Biochemist: The target is Protein yippee-like, from jawed vertebrates. Its sequence is: MVKVTKSKTFQAYLPNCHRTYSCVHCRAHLANHDELISKSFQGSQGRAYLFNSVVNVGCGPAEERVLLTGLHAVADIYCENCKTTLGWKYEHAFESSQKYKEGKFIIELAHMVKDNGWE

The starting design is a 93-residue helical minibinder: GEEELVELYKEFLEALAKEDDEEGLEEVLEYYVEKLLELLEELLNEGDEEKFEEILKQAKELAKEFTKSMSESQLIYFMALDVRFMNVVKEFQ

Predicted structure:
């Protein structure tokens, strides 16, 4: 855990008027709803959302996974503020037809709450 | 079995490629996902590594063929199934 990171968490906060998703444990902002690509994903603990980009998220080491579409490198992701596990990120797809997945983030719904802007 | 999983996967890919809106894509995913995952679990429970590798080879070739012409929306729903397969395989290891 990096104390300097906690003292700087505010620089990654999303504006209050956006619909946002925040870490269930520490309430750090994780993503803007405008970056949501899909709600139709599934993680190890239930439903997961696919995001084009996220904030306040750290990545672990990339590990190779075998999918029906070939080998991929994925990295576990965690909340940068409290270090709770969130989901994973696609780092690399070894098949060229699958490269559209690279750089996208999957966050499990159990680790998020809707925070600002939801009426 | 092996033939059943690959044939159902091909049917899923064909159906996905014919849908052009979110509601249709979601319906295709929901229609196929449970049976595809059941067949995958049955295959993994058999413990036949050669059979599993052959099925992976066939699935990879089908995915390569079909995703070349898929729209962004179709690819996202394809990806949603692919992630579910990954989760099942990961839990089995």
């Amino acid at each position: 855990m990096v104390k300097v990171t906690k003292s700087k968490t505010f620089q990654a906060y999303l504006p209050n008027c956006h619909r946002t998703y925040s870490c269930v444990h520490c309430r750090a902002h994780l993503a803007n709803h405008d970056e949501l690509i899909s709600k139709s994903f599934q993680g190890s603990q239930g439903r997961a959302y696919l995001f084009n980009s996220v904030v306040n998220v750290g990545c672990g080491p990339a590990e190779e996974r075998v999918l029906l579409t070939g080998l991929h490198a994925v990295a576990d992701i965690y909340c940068e503020n409290c270090k709770t596990t969130l989901g994973w990120k696609y780092e690399h797809a070894f098949e060229s037809s699958q490269k559209y997945k690279e750089g996208k983030f999957i966050i499990e719904l159990a680790h998020m709450v809707k925070d600002n802007g939801w009426e | 079995g092996e033939e059943e999983l690959v044939e159902l996967y091909k049917e899923f890919l064909e159906a996905l490629a014919k849908e052009d809106d979110e509601e249709g894509l979601e319906e295709v995913l929901e229609y196929y996902v449970e049976k595809l995952l059941e067949l995958l679990e049955e295959l993994l429970n058999e413990g036949d590594e050669e059979k599993f590798e052959e099925i992976l080879k066939q699935a990879k070739e089908l995915a390569k063929e079909f995703t070349k012409s898929m729209s962004e929306s179709q690819l996202i729903y394809f990806m949603a199934l692919d992630v579910r397969f990954m989760n099942v395989v990961k839990e089995f290891q």

Where does it sit?

Structural biologist: Its fourth helix lies across target Phe41, Trp88, Tyr90 and Lys101, while its third meets the target loop carrying Leu68 and Thr69. All structures and outcomes here come from computation, not experiment.

Biochemist: The first mutant changes binder Leu75 to Lys and Met79 to Trp. What happens?

Structural biologist: Leu75 touches target Tyr100, and Met79 sits among target Phe41, Leu50, Tyr90, Tyr100 and Lys101. The mutant scores level with the starting design, which stays the baseline. Lys75 keeps its contact and Trp79 adds target Lys104, so the pocket seems to accommodate a larger ring.

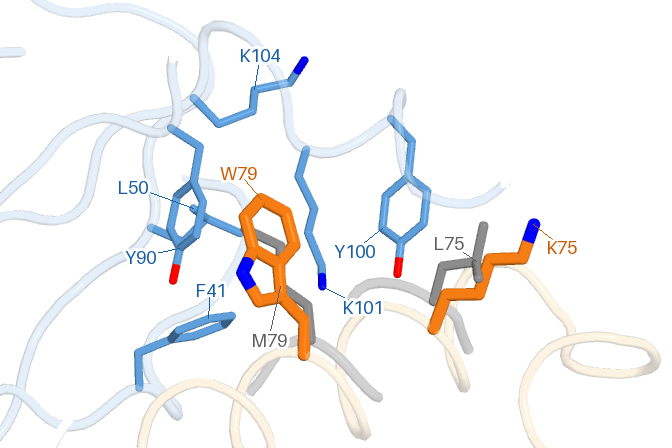
Met79 to Trp and Leu75 to Lys near target Phe41, Tyr90 and Tyr100, with old side chains gray, new ones orange and target residues blue. These views use one predicted model apiece and draw its polar contacts as dashes; only those that persist from model to model count as bonds in the text.

Biochemist: What about Tyr9 to Trp, Asp82 to Asn and Lys90 to Arg?

Structural biologist: Tyr9 touches target Leu68, Asp82 hydrogen-bonds to target Thr69 and pairs with Lys101, and Lys90 lies against the like-charged target Arg65. This is computed to be strongly unfavorable, with no reliable placement. Neutralizing Asp82 would remove a salt bridge, though the other substitutions may contribute.

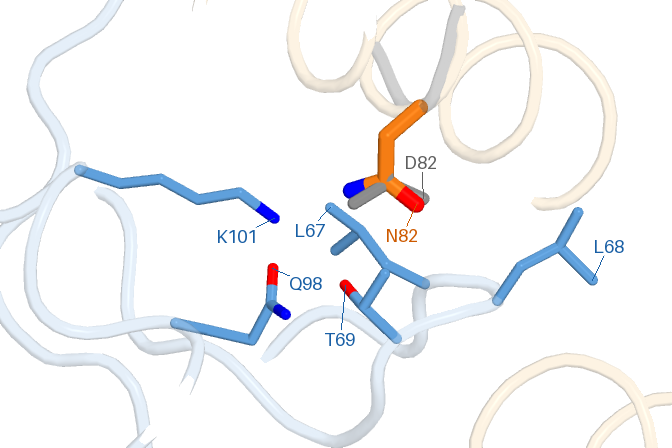
Asp82 to Asn, overlaid on the baseline pose near target Thr69 and Lys101.

Biochemist: And Ala59 to Ser, Ala63 to Ser and Met79 to Trp?

Structural biologist: Ala59 rests on target Leu68, Ala63 grazes target Thr69, and Met79 occupies its pocket. The predicted effect is about neutral, so nothing is kept. Both serines hydrogen-bond to the target's Leu68 backbone and Trp79 to its Tyr90, but binder Glu26 loses its bond to target Ser40, perhaps offsetting the gains.

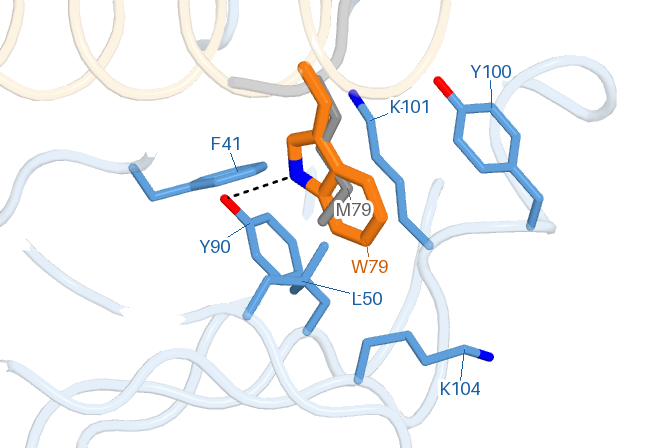
Met79 to Trp among target Phe41, Leu50, Tyr90 and Lys104.

Biochemist: Suppose Ala63 to Ser comes with Val83 to Asn and Asn87 to Gln?

Structural biologist: Ala63 skims target Thr69, Val83 contacts target Phe41, Trp88 and Ile106, and Asn87 bonds to the target's Gln42 backbone. This mutant outperforms in silico and becomes the baseline. Asn83 hydrogen-bonds to that backbone and to target Trp88 and Tyr90, Gln87 leans on Trp88, and Ser63 bonds to the target's Leu68 backbone. An amide probably satisfies polar groups on those aromatics that valine cannot, though the credit is shared.

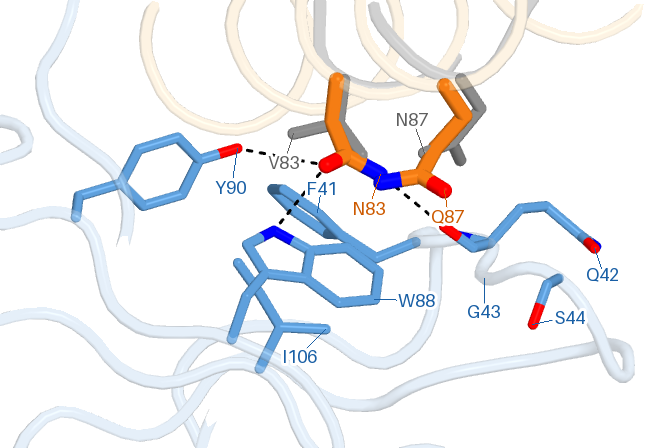
Val83 to Asn and Asn87 to Gln beside target Gln42, Trp88 and Tyr90.

Biochemist: How do Lys60 to Arg, Ala80 to Val and Phe85 to Ile fare?

Structural biologist: Lys60 makes a backbone bond with target Leu68 and a salt bridge with Glu95. Ala80 touches target Phe41, and Phe85 covers target Val66 through Leu68. The mutant is predicted to bind more weakly and is dropped. Arg60 loses the bridge, Ile85 reaches only Leu68, and Val80 adds target Ser40. Thinner coverage of the loop may be the cost.

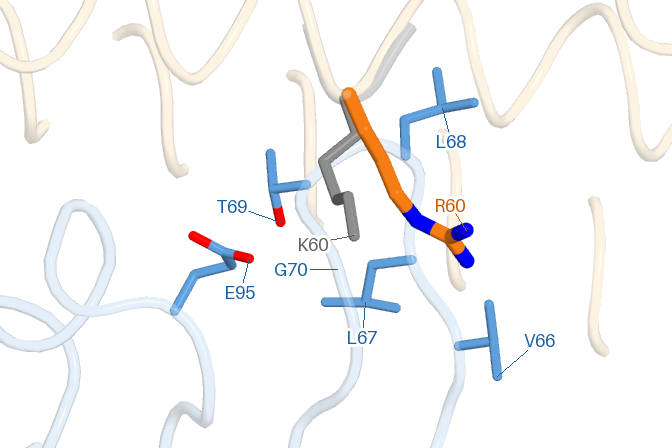
Lys60 to Arg near target Leu68, Gly70 and Glu95.

Biochemist: Take Leu29 to Tyr, Met79 to Tyr and Ala80 to Arg.

Structural biologist: Leu29 brushes target Ser40, while Met79 and Ala80 both meet target Phe41. The mutant scores far below the baseline, and its position is uncertain. Since Trp fits at 79, bulk there seems an unlikely cause; the tyrosine hydroxyl or crowding by Arg80 might matter.

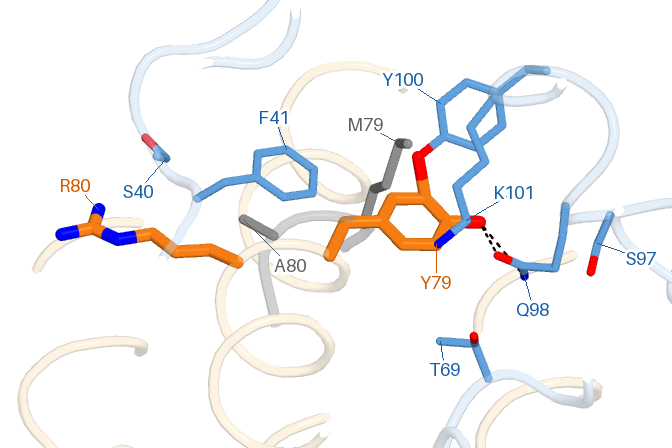
Met79 to Tyr and Ala80 to Arg near target Ser40, Phe41 and Tyr100.

Biochemist: What of Asp82 to Leu with Gln87 to Tyr?

Structural biologist: Asp82 bonds to target Leu68, Thr69 and Lys101, and Gln87 rests on target Trp88. The pair is predicted to destabilize the complex severely, leaving no dependable pose. Leucine's side chain can neither accept hydrogen bonds nor balance a lysine, a plausible cause.

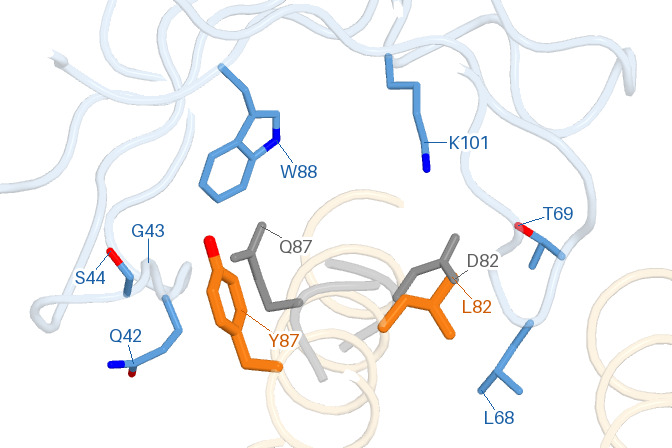
Asp82 to Leu and Gln87 to Tyr near target Thr69, Trp88 and Lys101.

Biochemist: And Leu81 to Asn, Asp82 to Glu and Met86 to Glu?

Structural biologist: Leu81 just reaches target Leu68, Asp82 holds its polar network, and Met86 lies on target Arg65, Leu67 and Trp88. This underperforms greatly in silico, without a trustworthy arrangement. Glu82 keeps the charge but may be too long, and Glu86 would put a charge against hydrophobic surface.

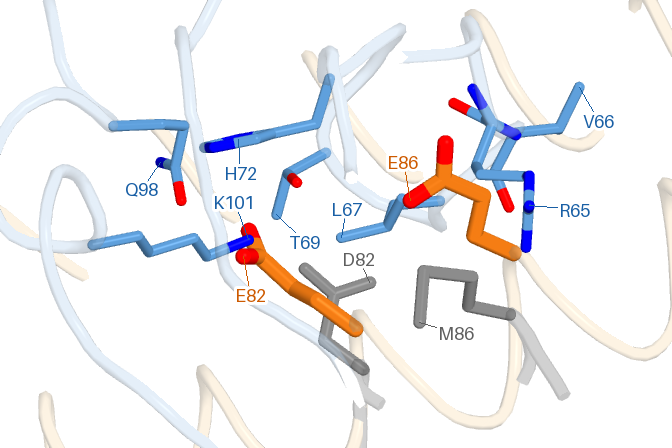
Asp82 to Glu and Met86 to Glu, overlaid on the baseline pose near target Arg65, Leu67 and Lys101.

Biochemist: On the third helix, what do Leu56 to Tyr and Ala59 to Val do?

Structural biologist: Leu56 contacts target Val66, and Ala59 lightly touches target Leu68. The mutant is predicted to bind much more weakly. Neither new residue keeps a consistent contact, and binder Lys60 loses its bonds to target Leu68 and Glu95. The extra bulk may push the helix off the loop.

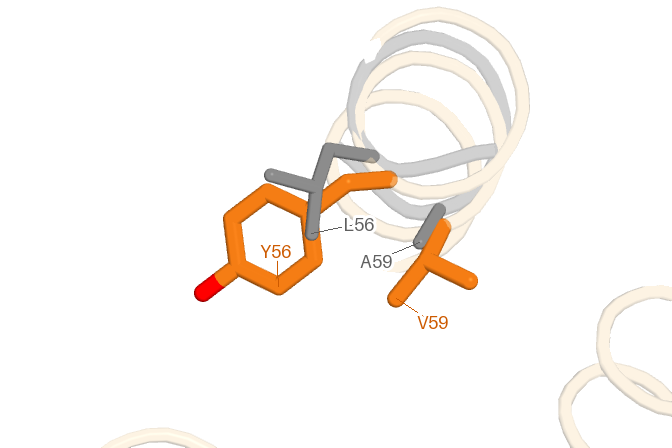
Leu56 to Tyr and Ala59 to Val, with the old binder overlaid on the new pose and no target residue near enough to draw.

Biochemist: How about Lys60 to Phe and Met79 to Gln?

Structural biologist: Lys60 links to target Leu68 and Glu95; Met79 touches target Phe41, Leu50, Tyr90 and Lys101. The change is computed to be very unfavorable. Phe60 stays near Glu95 but makes neither bond, and Gln79 retains only Phe41 and Lys101, suggesting it fills this largely hydrophobic pocket poorly.

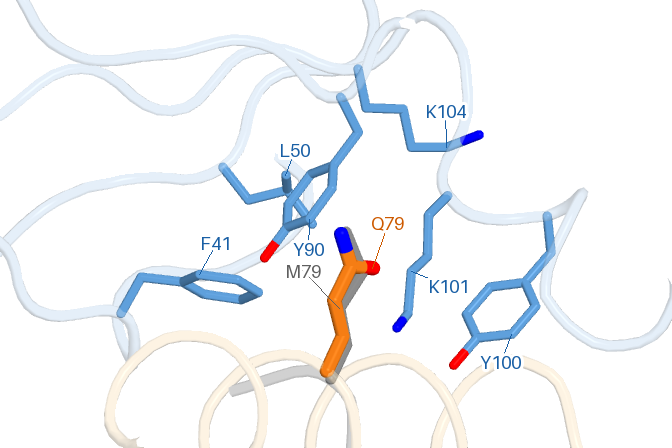
Met79 to Gln among target Phe41, Leu50, Tyr90 and Lys101.

Biochemist: Consider Leu29 to His, Lys60 to Leu and Asp82 to Tyr.

Structural biologist: Leu29 grazes target Ser40, while Lys60 and Asp82 pair with target Glu95 and Lys101, respectively. The mutant scores well below the baseline and finds no convincing pose. Removing both salt bridges while adding a ring beside the loop is probably too much.

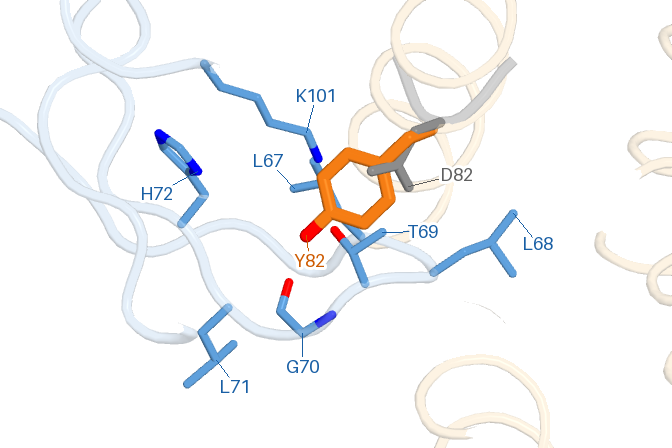
Asp82 to Tyr, overlaid on the baseline pose near target Leu68, Thr69 and Lys101.

Biochemist: And Lys60 to Gln with Glu91 to Tyr?

Structural biologist: Lys60 has its links to target Leu68 and Glu95, and Glu91 hardly meets target Ser44. In silico the mutant roughly ties, and the baseline stands. Gln60 bonds to the target's Leu67 backbone, and Tyr91 has no lasting contact. Binder Lys64 takes over the Glu95 bridge, which may compensate.

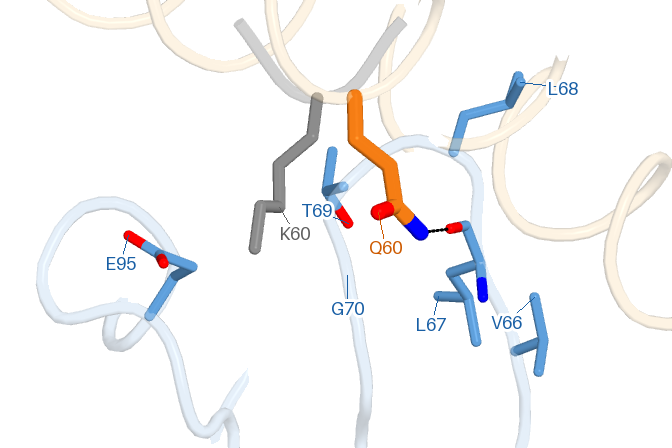
Lys60 to Gln beside target Leu67, Leu68 and Glu95.

Biochemist: What follows from Leu56 to Asp and Lys90 to Gln?

Structural biologist: Leu56 sits on target Val66, and Lys90 lies along target Arg65 while pairing with Asp76. These substitutions are predicted to destabilize the complex greatly. Asp56 only brushes target Leu68, Gln90 loses the salt bridge, and binder Lys60 again loses its bonds. Like Tyr, Asp may be a poor substitute for leucine against this hydrophobic stretch.

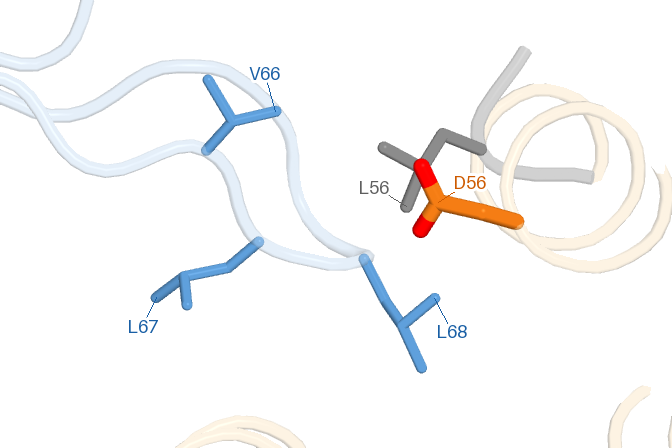
Leu56 to Asp near target Val66, Leu67 and Leu68.

Biochemist: What about Ser69 to Asn with Met79 to Trp?

Structural biologist: Binder Ser69 has no regular target contact, and Met79 sits in the target's Phe41 pocket. The mutant is predicted to bind more tightly and becomes the baseline. Trp79 keeps methionine's partners and adds target Tyr100 and Lys104, while Asn69 stays off the interface. Fuller packing is the likely reason, but Trp79 appeared in two neutral mutants, so context seems to matter.

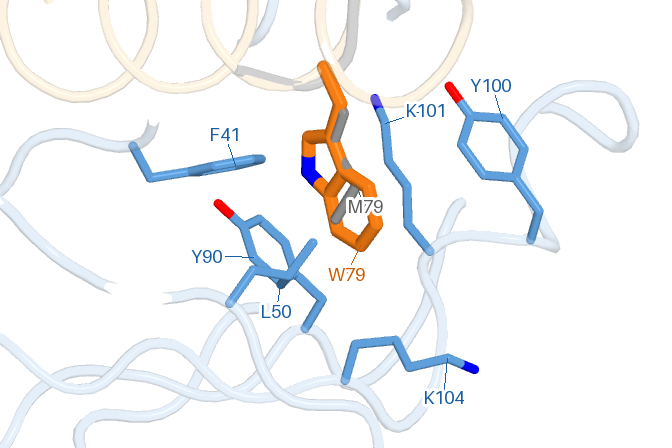
Met79 to Trp among target Phe41, Tyr90, Tyr100 and Lys104.

Biochemist: And Ala59 to Ser, Phe78 to Leu and Arg84 to Ala?

Structural biologist: Ala59 skims target Leu68, Phe78 touches target Thr69, and Arg84 lies on target Gln42. This scores above the baseline and replaces it. Ser59 bonds to the target's Leu68 backbone, Leu78 keeps Thr69, and Ala84 loses contact. Binder Leu75 also gains a backbone bond to target Tyr100. The helices may seat more closely, though no substitution is isolated.

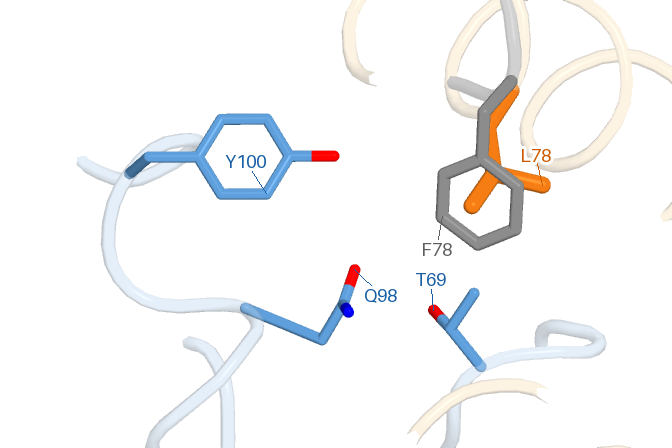
Phe78 to Leu near target Thr69, Gln98 and Tyr100.

Biochemist: How do Leu75 to Gly, Leu78 to Phe and Asp82 to Gln turn out?

Structural biologist: Leu75 meets target Tyr100, Leu78 touches target Thr69, and Asp82 ties the target loop to Lys101. The mutant underperforms sharply in silico, with no credible placement. Earlier baselines carried Phe78, so the lost charge or helix-weakening glycine seems likelier to be responsible.

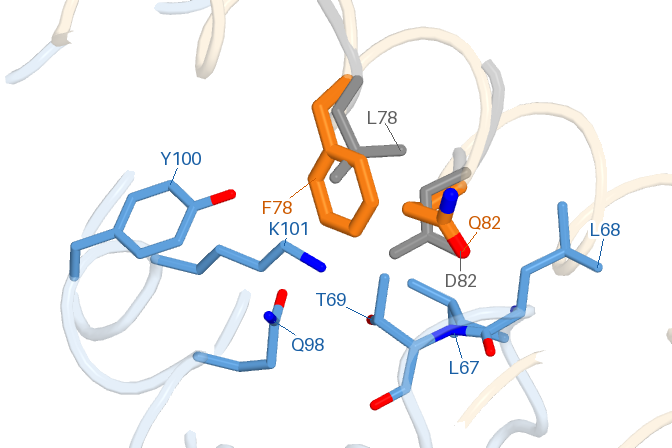
Asp82 to Gln and Leu78 to Phe, overlaid on the baseline pose near target Thr69, Tyr100 and Lys101.

Biochemist: Which design comes out best overall?

Structural biologist: The one carrying Ser59, Ser63, Asn69, Leu78, Trp79, Asn83, Ala84 and Gln87. It scores far above the start, with a confidently predicted interface. Its sequence is: GEEELVELYKEFLEALAKEDDEEGLEEVLEYYVEKLLELLEELLNEGDEEKFEEILKQSKELSKEFTKNMSESQLIYLWALDNAFMQVVKEFQ

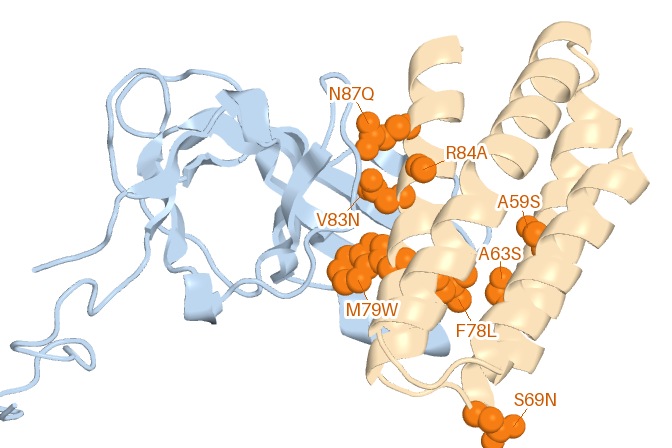
The final complex, with the target pale blue, the binder pale orange and side chains that differ from the start as orange spheres.

Biochemist: So what does this target want from a binder?

Structural biologist: The predictions favor Asp82 against target Thr69 and Lys101; every mutant replacing it scores far lower, though always with other substitutions. They favor Trp79 in the target's Phe41 pocket, and amides at binder positions 83 and 87 near target Gln42 and Trp88. Along the target's Val66 to Thr69 stretch, they favor small hydrogen-bonding serines at 59 and 63, hydrophobic Leu56, Phe85 and Met86, and a lysine within reach of target Glu95. They argue, from combined substitutions, against bulk or charge at 56, Gln or Tyr at 79, and giving up the salt bridges at 82 and 90.